# Editing a minibinder against TusC

The starting design is a 63-residue minibinder with three helices and a short strand, modelled against TusC from Gammaproteobacteria.

Target sequence: MDVNMKRLAFVFIQPPHTTSAGREGLDALLAASAYSKDIQVFFLGDGVLQLMPDQKPNEILCHNYVVTFAVMSIYDIIDVYMCLESLDERGLNNFQNWIVKVNLVSAEQIRKNIEQCDIVLTF

Starting binder: MSRRELRRMRRAALKAAKRLSSNKHITSGQIREQAREVGKELGVEVSLRFIRDIVLLYIIVSP

Predicted complex (target, then binder):
């Protein structure tokens, strides 16, 4: 059987917490990884905030079982890109405590990578 | 879900996926709206999230 040859871009532009876009996108990304290994993930604009560690203190005793982007490595999703210009605009150019390993790249390089993809899903 | 309902859902979801993937760039809002339309077409009490996930899957795996 022929393998699916589609090159997929998953683009995250929405912040965490104010919409469900991040969760919807993560669910879709994990599902896609079962059918394609040619997946690139991009965090742009407010989407760069999706990869910040949870800042809520442990005194919140409720059962906050949140599936996070950290599971991407378990699913072999390693082509993960963070937009340098988006970080600079948010004062985060020196921040290094991301929840996953990321490749910091220019917006122009992201544009070039997306041009080579067959389908671009934006959340 | 019956076999008949599954075939109807598959057909409707594939149509929605083809509409979405006629463009390279697809937003989460577009996927959500098409999932809503599939749910209306089927008239079944299947979660909108489940329909959305099937539509998305067809976008990913279909030519």
């Amino acid at each position: 059987m022929d393998v699916n040859m589609k090159r997929l871009a998953f683009v995250f532009i929405q912040p965490p917490h104010t919409t469900s876009a991040g969760r919807e996108g993560l669910d879709a990304l994990l599902a896609a990884s079962a059918y394609s290994k040619d997946i690139q993930v991009f965090f742009l604009g407010d989407g760069v905030l999706q990869l910040m560690p949870d800042q809520k203190p442990n005194e919140i005793l409720c059962h906050n079982y949140v599936v996070t982007f950290a599971v991407m490595s378990i699913y072999d999703i390693i082509d993960v890109y963070m937009c340098l210009e988006s970080l600079d605009e948010r004062g985060l150019n020196n921040f290094q405590n991301w929840i996953v390993k990321v490749n910091l790249v220019s917006a122009e390089q992201i544009r070039k990578n997306i041009e080579q993809c067959d389908i671009v899903l934006t959340f | 879900m019956s076999r008949r309902e599954l075939r109807r859902m598959r057909r409707a979801a594939l149509k929605a996926a083809k509409r979405l993937s006629s463009n390279k760039h697809i937003t989460s809002g577009q996927i959500r709206e098409q999932a809503r339309e599939v749910g209306k077409e089927l008239g079944v009490e299947v979660s909108l999230r489940f329909i959305r996930d099937i539509v998305l899957l067809y976008i990913i795996v279909s030519p």

The structures and outcomes here are unverified predictions, computed rather than measured.

The binder's Lys24, Ile26 and Ser28 pair backbone to backbone with the target's strand at Val120 and Thr122. Its Arg32 and Arg49 form salt bridges with the target's Glu24 and Asp27. Further along the third helix, Leu56, Leu57 and Ile60 rest against the target's Ala28, Tyr35 and Ala32, respectively, and the tail reaches the target's Lys6. Each candidate edits the best design so far, initially this one.

## Ile31 to Leu, Pro63 to Lys

Ile31, in the second helix, grazes the target's Leu121, and the terminal Pro63 grazes its Lys6. In this variant, predicted recognition of the target is poorer than in the starting design. Neither replacement finds a steady contact, and the tail's hydrogen bonds to Lys6 disappear. A lysine near another lysine may be unwelcome, though either edit could be responsible.

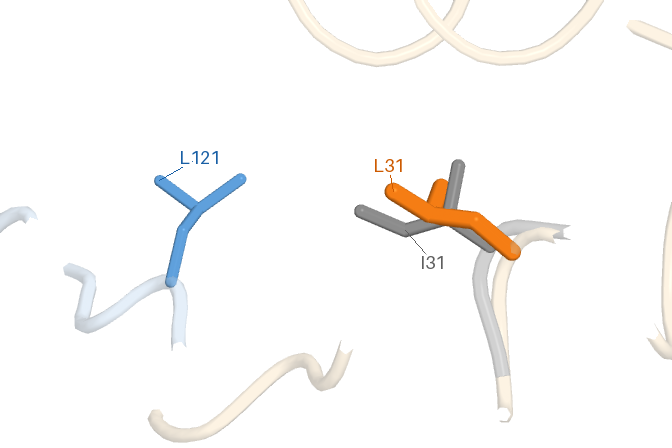
Ile31 to Leu near the target's Leu121, with the old side chain gray, the new one orange and target residues blue. In every panel, a dashed line is a polar contact in that particular model; the text goes by what most predictions agree on, which may be fewer bonds.

## Lys24 to Trp, His25 to Pro

Lys24, in the loop before the strand, hydrogen-bonds to the target's backbone at Ile114, Glu115 and Cys117; His25 lies against the target's Val120. Introducing these edits sharply lowers predicted affinity. No reliable binding arrangement emerges. Tryptophan lacks lysine's flexible reach and amino group, and proline suits strands poorly, so both are suspects.

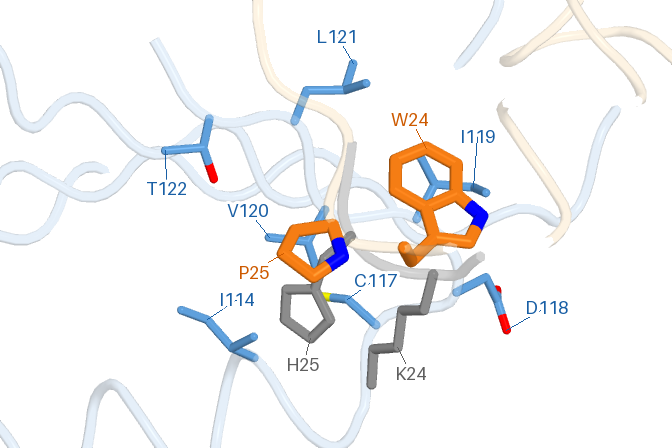
Lys24 to Trp and His25 to Pro, laid onto the earlier pose beside the target's Ile114 and Cys117 through Thr122.

## Lys24 to Trp, Leu57 to Ser

The same lysine edit now accompanies one at Leu57, which touches the target's Tyr35. The way I see it, this is a large predicted loss for binding. Ser57 still touches Tyr35. Trp24 lies against the target's Ile114, Asp118 and Val120 and keeps the bond to Cys117, but loses those to Ile114 and Glu115. The added packing probably cannot replace them.

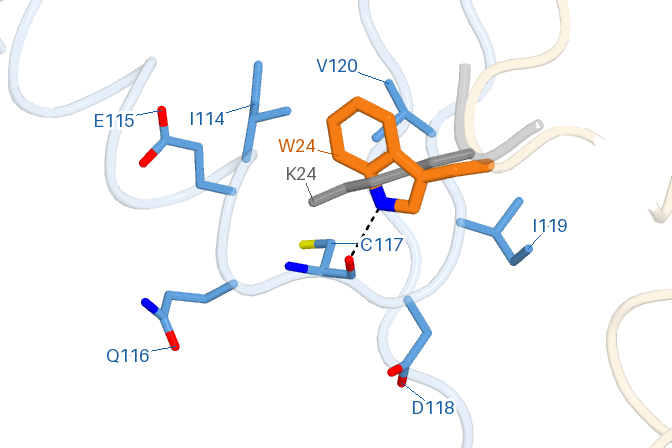
Lys24 to Trp beside the target's Ile114 through Val120.

## Lys24 to Trp, Ile26 to Tyr

Besides the lysine's hydrogen bonds, this candidate concerns Ile26, the strand residue nestled against the target's Ile119 and Leu121. Predicted recognition is far poorer than in the best design so far. The binder has no trustworthy placement, perhaps because two large rings crowd the strand pairing.

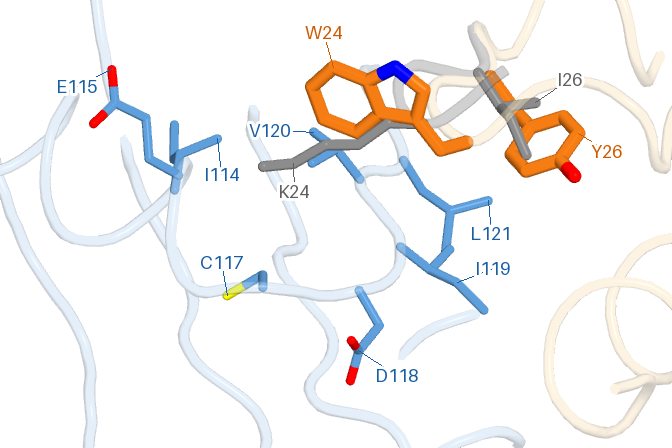
Lys24 to Trp and Ile26 to Tyr near the target's Ile114, Glu115 and Cys117 through Leu121.

## Arg49 to Lys, Ser62 to Thr

Arg49 pairs with the target's Asp27, and Ser62 makes a backbone hydrogen bond to its Lys6. Introducing these edits keeps predicted affinity about level. Both interactions survive, plausibly because lysine retains the charge and a backbone bond asks little of the side chain. Neither edit is kept.

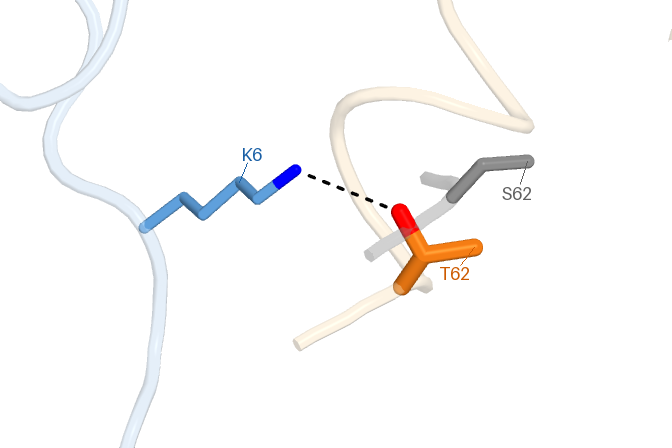
Ser62 to Thr beside the target's Lys6.

## Lys24 to Tyr, Ser28 to Thr

These residues bracket the strand: Lys24 pairs with the target's Val120, while Ser28 pairs with its Thr122 and touches Phe123. I read the prediction as a large loss for binding. The model cannot place the binder with confidence. A ring at 24 again looks suspect, although threonine's branch may also crowd position 28.

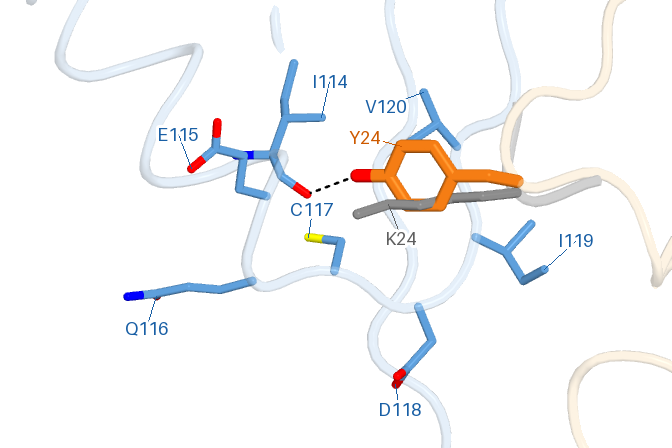
Lys24 to Tyr beside the target's Ile114 through Val120.

## Thr27 to Tyr, Leu57 to Gly

Thr27, on the strand, only brushes the target's Thr122; Leu57 touches its Tyr35. Predicted recognition is about equal to that of the best design so far. Tyr27 settles against Thr122, Gly57 gives up Tyr35, and the binder's Leu48 and Arg52 gain contacts. Either Leu57 matters little or these gains compensate. The edits are left behind.

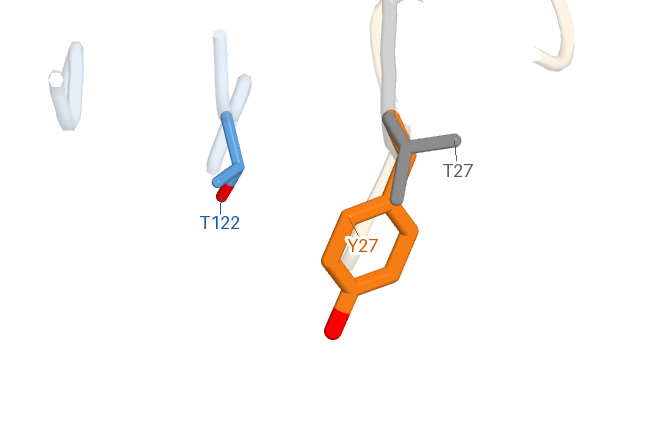
Thr27 to Tyr against the target's Thr122.

## Lys24 to His, Ile26 to Leu

Lys24 bonds to the target's backbone around Glu115, and Ile26 meets its Ile119 and Leu121. Introducing this pair greatly lowers predicted affinity, leaving no dependable pose. Histidine is too short to mimic lysine, and leucine favors strands less than isoleucine does. Every Lys24 replacement has fared badly, though always alongside another edit.

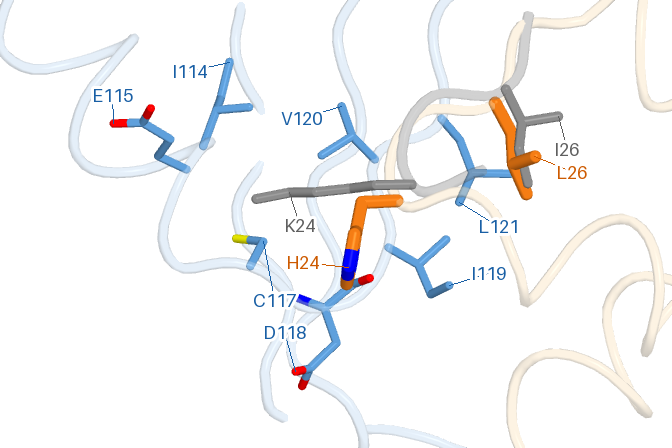
Lys24 to His and Ile26 to Leu near the target's Ile114, Glu115 and Cys117 through Leu121.

## Arg36 to Glu, Asp53 to Leu

Neither Arg36, in the second helix, nor Asp53, in the third, touches the target steadily. To my eye, this is a predicted gain for binding. Glu36 stays out of contact, while Leu53 leans on the target's Asp27. Removing a negative charge near that aspartate and adding packing is a reasonable explanation, though Glu36 may contribute. Both edits enter the best design so far.

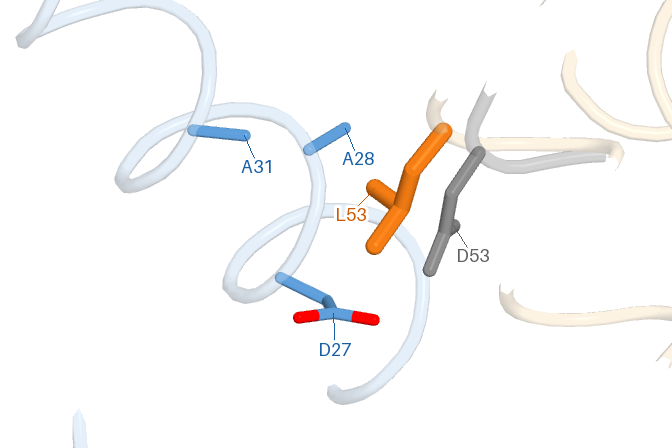
Asp53 to Leu near the target's Asp27, Ala28 and Ala31.

## Lys18 to Glu, Gly29 to Glu

Lys18, in the first helix, and Gly29, in the second, have no lasting target contacts. Predicted recognition in this variant roughly matches the best design so far. Neither glutamate engages the target, which may explain the indifference, and neither is retained.

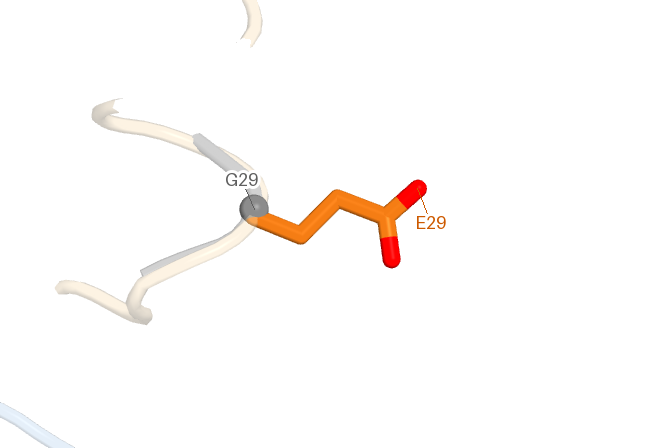
Gly29 to Glu, with no target residue close enough to draw.

## Arg49 to Pro, Leu53 to Met

Both residues meet the target's Asp27, Arg49 through a salt bridge and Leu53 through packing. Introducing these edits leaves predicted affinity about the same. Pro49 loses the bridge, while Met53 touches the target's Asp27 and Ala31. The bridge appears expendable, at least with another hydrophobic side chain at 53. The best design so far stands.

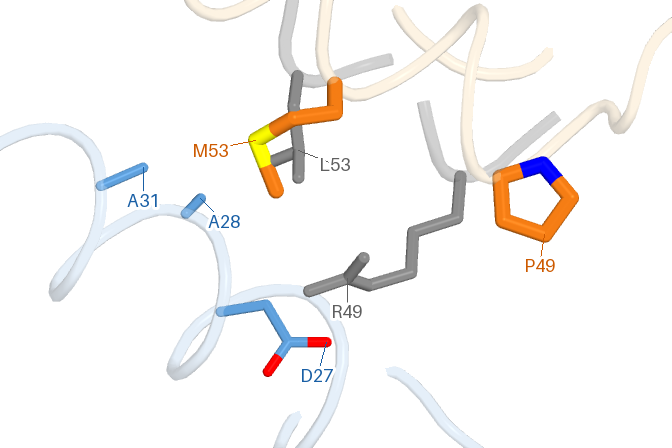
Leu53 to Met and Arg49 to Pro near the target's Asp27, Ala28 and Ala31.

## Ser28 to Asp, Pro63 to Ala

Ser28 sits against the target's Thr122 and Phe123, and Pro63 skims its Lys6. As I see it, the computed result is a large loss for binding. Asp28 keeps serine's contacts and Ala63 only grazes the target, but the tail's bonds to Lys6 and Leu53's packing vanish. Aspartate may be repelled by the target's nearby Glu24; alternatively, proline may steady the tail, since both its replacements accompany loss of those bonds.

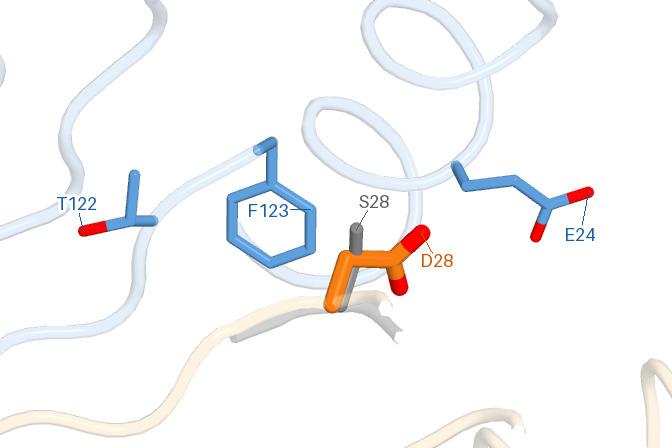
Ser28 to Asp near the target's Glu24, Thr122 and Phe123.

## Arg32 to Gln, Leu53 to Pro

Arg32 bridges to the target's Glu24, and Leu53 rests on its Asp27. Predicted recognition falls far below that of the best design so far. Neither new residue holds a contact, and Arg49's salt bridge also goes. Glutamine lacks the charge, and a proline midway along the third helix probably distorts it.

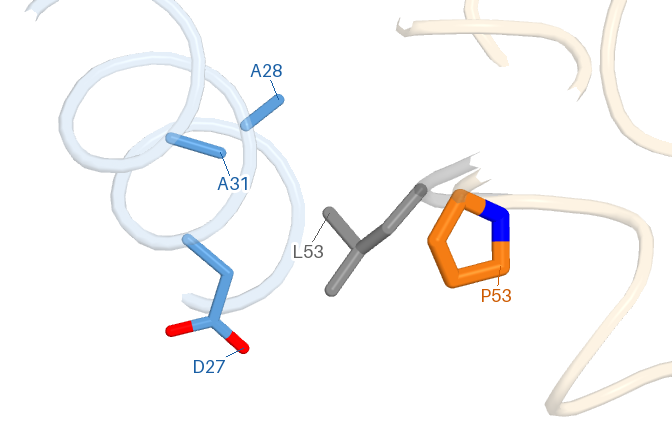
Leu53 to Pro near the target's Asp27, Ala28 and Ala31.

## Arg32 to Met, Val61 to Leu

Arg32's partner is again the target's Glu24; Val61, ending the third helix, touches its Tyr35. Introducing these edits lowers predicted affinity. Leu61 keeps Tyr35, whereas Met32 scarcely reaches Glu24. The missing salt bridge is the likelier cause, consistent with the glutamine candidate.

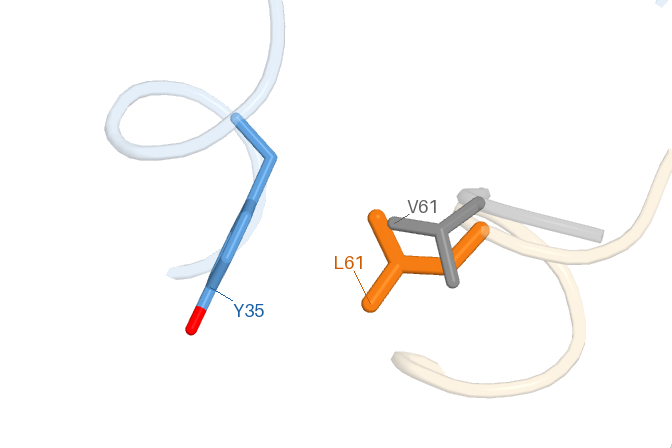
Val61 to Leu against the target's Tyr35.

## Arg49 to Leu, Arg52 to Leu

Arg49 pairs with the target's Asp27, and Arg52 lies against its Glu24. I take this as a large predicted loss for binding. Leu49 hardly meets Asp27, Leu52 touches the target's Ala28 and Phe123, and the tail loses its bonds to Lys6. Since proline was tolerated at 49, I suspect the loss of Arg52, or of both positive charges, beside this acidic patch.

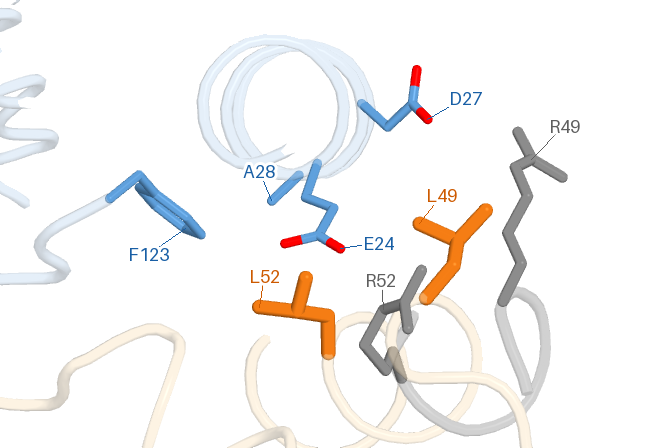
Arg52 to Leu and Arg49 to Leu near the target's Glu24, Asp27, Ala28 and Phe123.

## Arg52 to His, Leu53 to Lys

These neighbors touch the target's Glu24 and Asp27, respectively. In this variant, predicted recognition is poorer than in the best design so far. His52 contacts Glu24, Asp27 and Ala28 and hydrogen-bonds to Asp27, while Lys53 merely brushes the target's Ala31 and Tyr35. A mostly neutral histidine may be a weak substitute for arginine, and lysine loses leucine's packing.

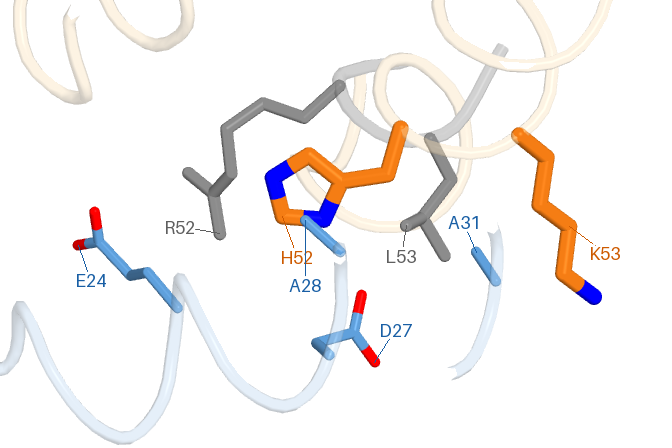
Arg52 to His and Leu53 to Lys near the target's Glu24, Asp27, Ala28 and Ala31.

## Lys18 to Glu, Leu42 to Met

Neither Lys18 nor Leu42, in the second helix, has a steady target contact. Introducing these edits greatly raises predicted affinity, and both are carried forward. The new residues also stay off the target, but the pose shifts. The binder's Lys24, Ile31 and Leu48 gain packing on the target's Asp118, Phe123 and Glu24, respectively. Lys24 loses its Ile114 bond and Val120 packing, and Arg49 its salt bridge.

The contacts do not explain how the edits cause this. Glu18 did little earlier alongside Glu29, so Met42 may be adjusting the fold, but it is never tried alone.

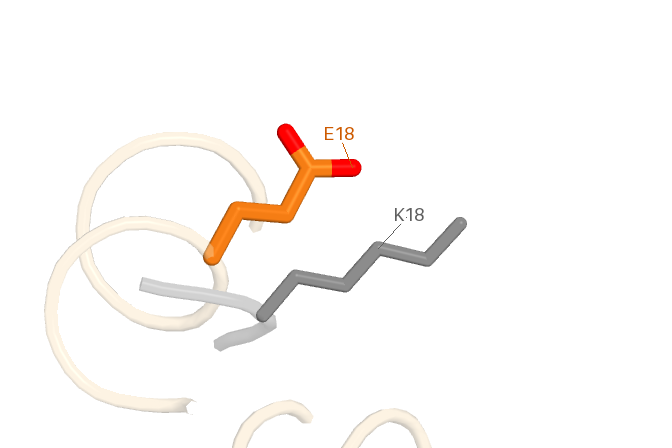
Lys18 to Glu, with no target residue near enough to draw.

## Ile31 to Asn, Tyr58 to Phe

Ile31 now touches the target's Phe123, and Tyr58, in the third helix, covers its Ile119 and Leu121. My reading is a large predicted loss for binding. No credible pose remains. Polar asparagine beside a phenylalanine seems the harsher change, though tyrosine's hydroxyl could matter too.

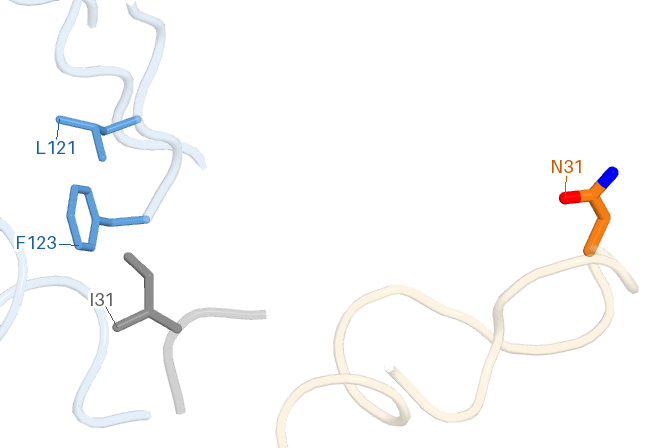
Ile31 to Asn, laid onto the earlier pose near the target's Leu121 and Phe123.

## Leu48 to Lys, Val61 to Ile

Leu48 lies across the target's Arg23, Glu24 and Asp27, while Val61 now grazes its Lys6. Predicted recognition is poorer than in the best design so far. Ile61 behaves much like valine, but Lys48 retains only Asp27, and Lys24 loses its bond to the target's Glu115. Leucine probably covers this patch better, and lysine may be repelled by Arg23.

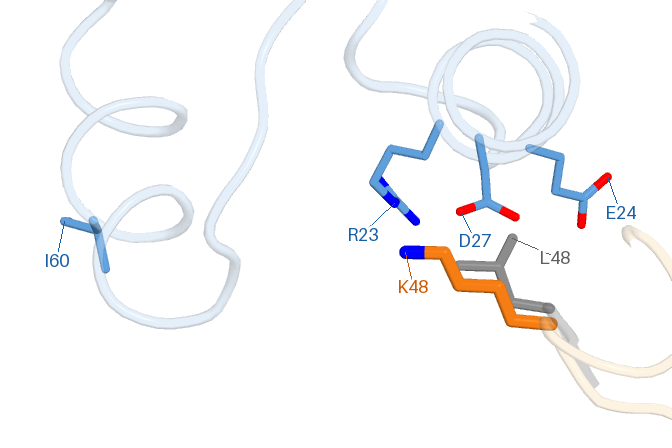
Leu48 to Lys near the target's Arg23, Glu24, Asp27 and Ile60.

## The final design and what TusC wants

The best design overall carries Lys18 to Glu, Arg36 to Glu, Leu42 to Met and Asp53 to Leu. Its interface is confidently modelled, and its predicted binding is far better than the start's.

Final binder: MSRRELRRMRRAALKAAERLSSNKHITSGQIREQAEEVGKEMGVEVSLRFIRLIVLLYIIVSP

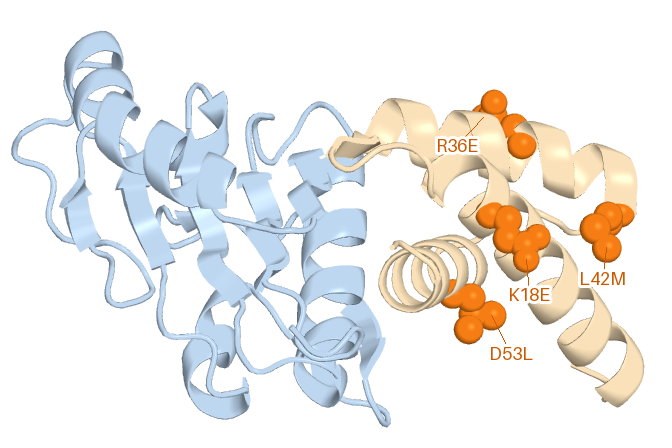
The final complex, with the target pale blue, the binder pale orange and side chains that differ from the start as orange spheres.

The predictions favor a binder strand paired with the target's Val120 and Thr122, with lysine at 24 reaching the target's backbone at Glu115 and Cys117, isoleucine at 26 and a small, neutral serine at 28. They favor arginines at 32 and 52 facing the target's Glu24 and Asp27; the charge at 49 appears optional.

Hydrophobic side chains carry much of the rest: Ile31 on the target's Phe123, Leu48 across its Arg23, Glu24 and Asp27, and Val55, Leu56, Tyr58 and Ile59 over its helical alanines, Ile119 and Leu121. Leucine or methionine suits position 53, although Leu53 is not among the final pose's main contacts. The tail's backbone holds the target's Lys6.

With the caution that every edit came paired, the predictions argue against rings at 24, proline at 25 or 53, neutral residues at 32 or 52, asparagine at 31 and lysine at 48.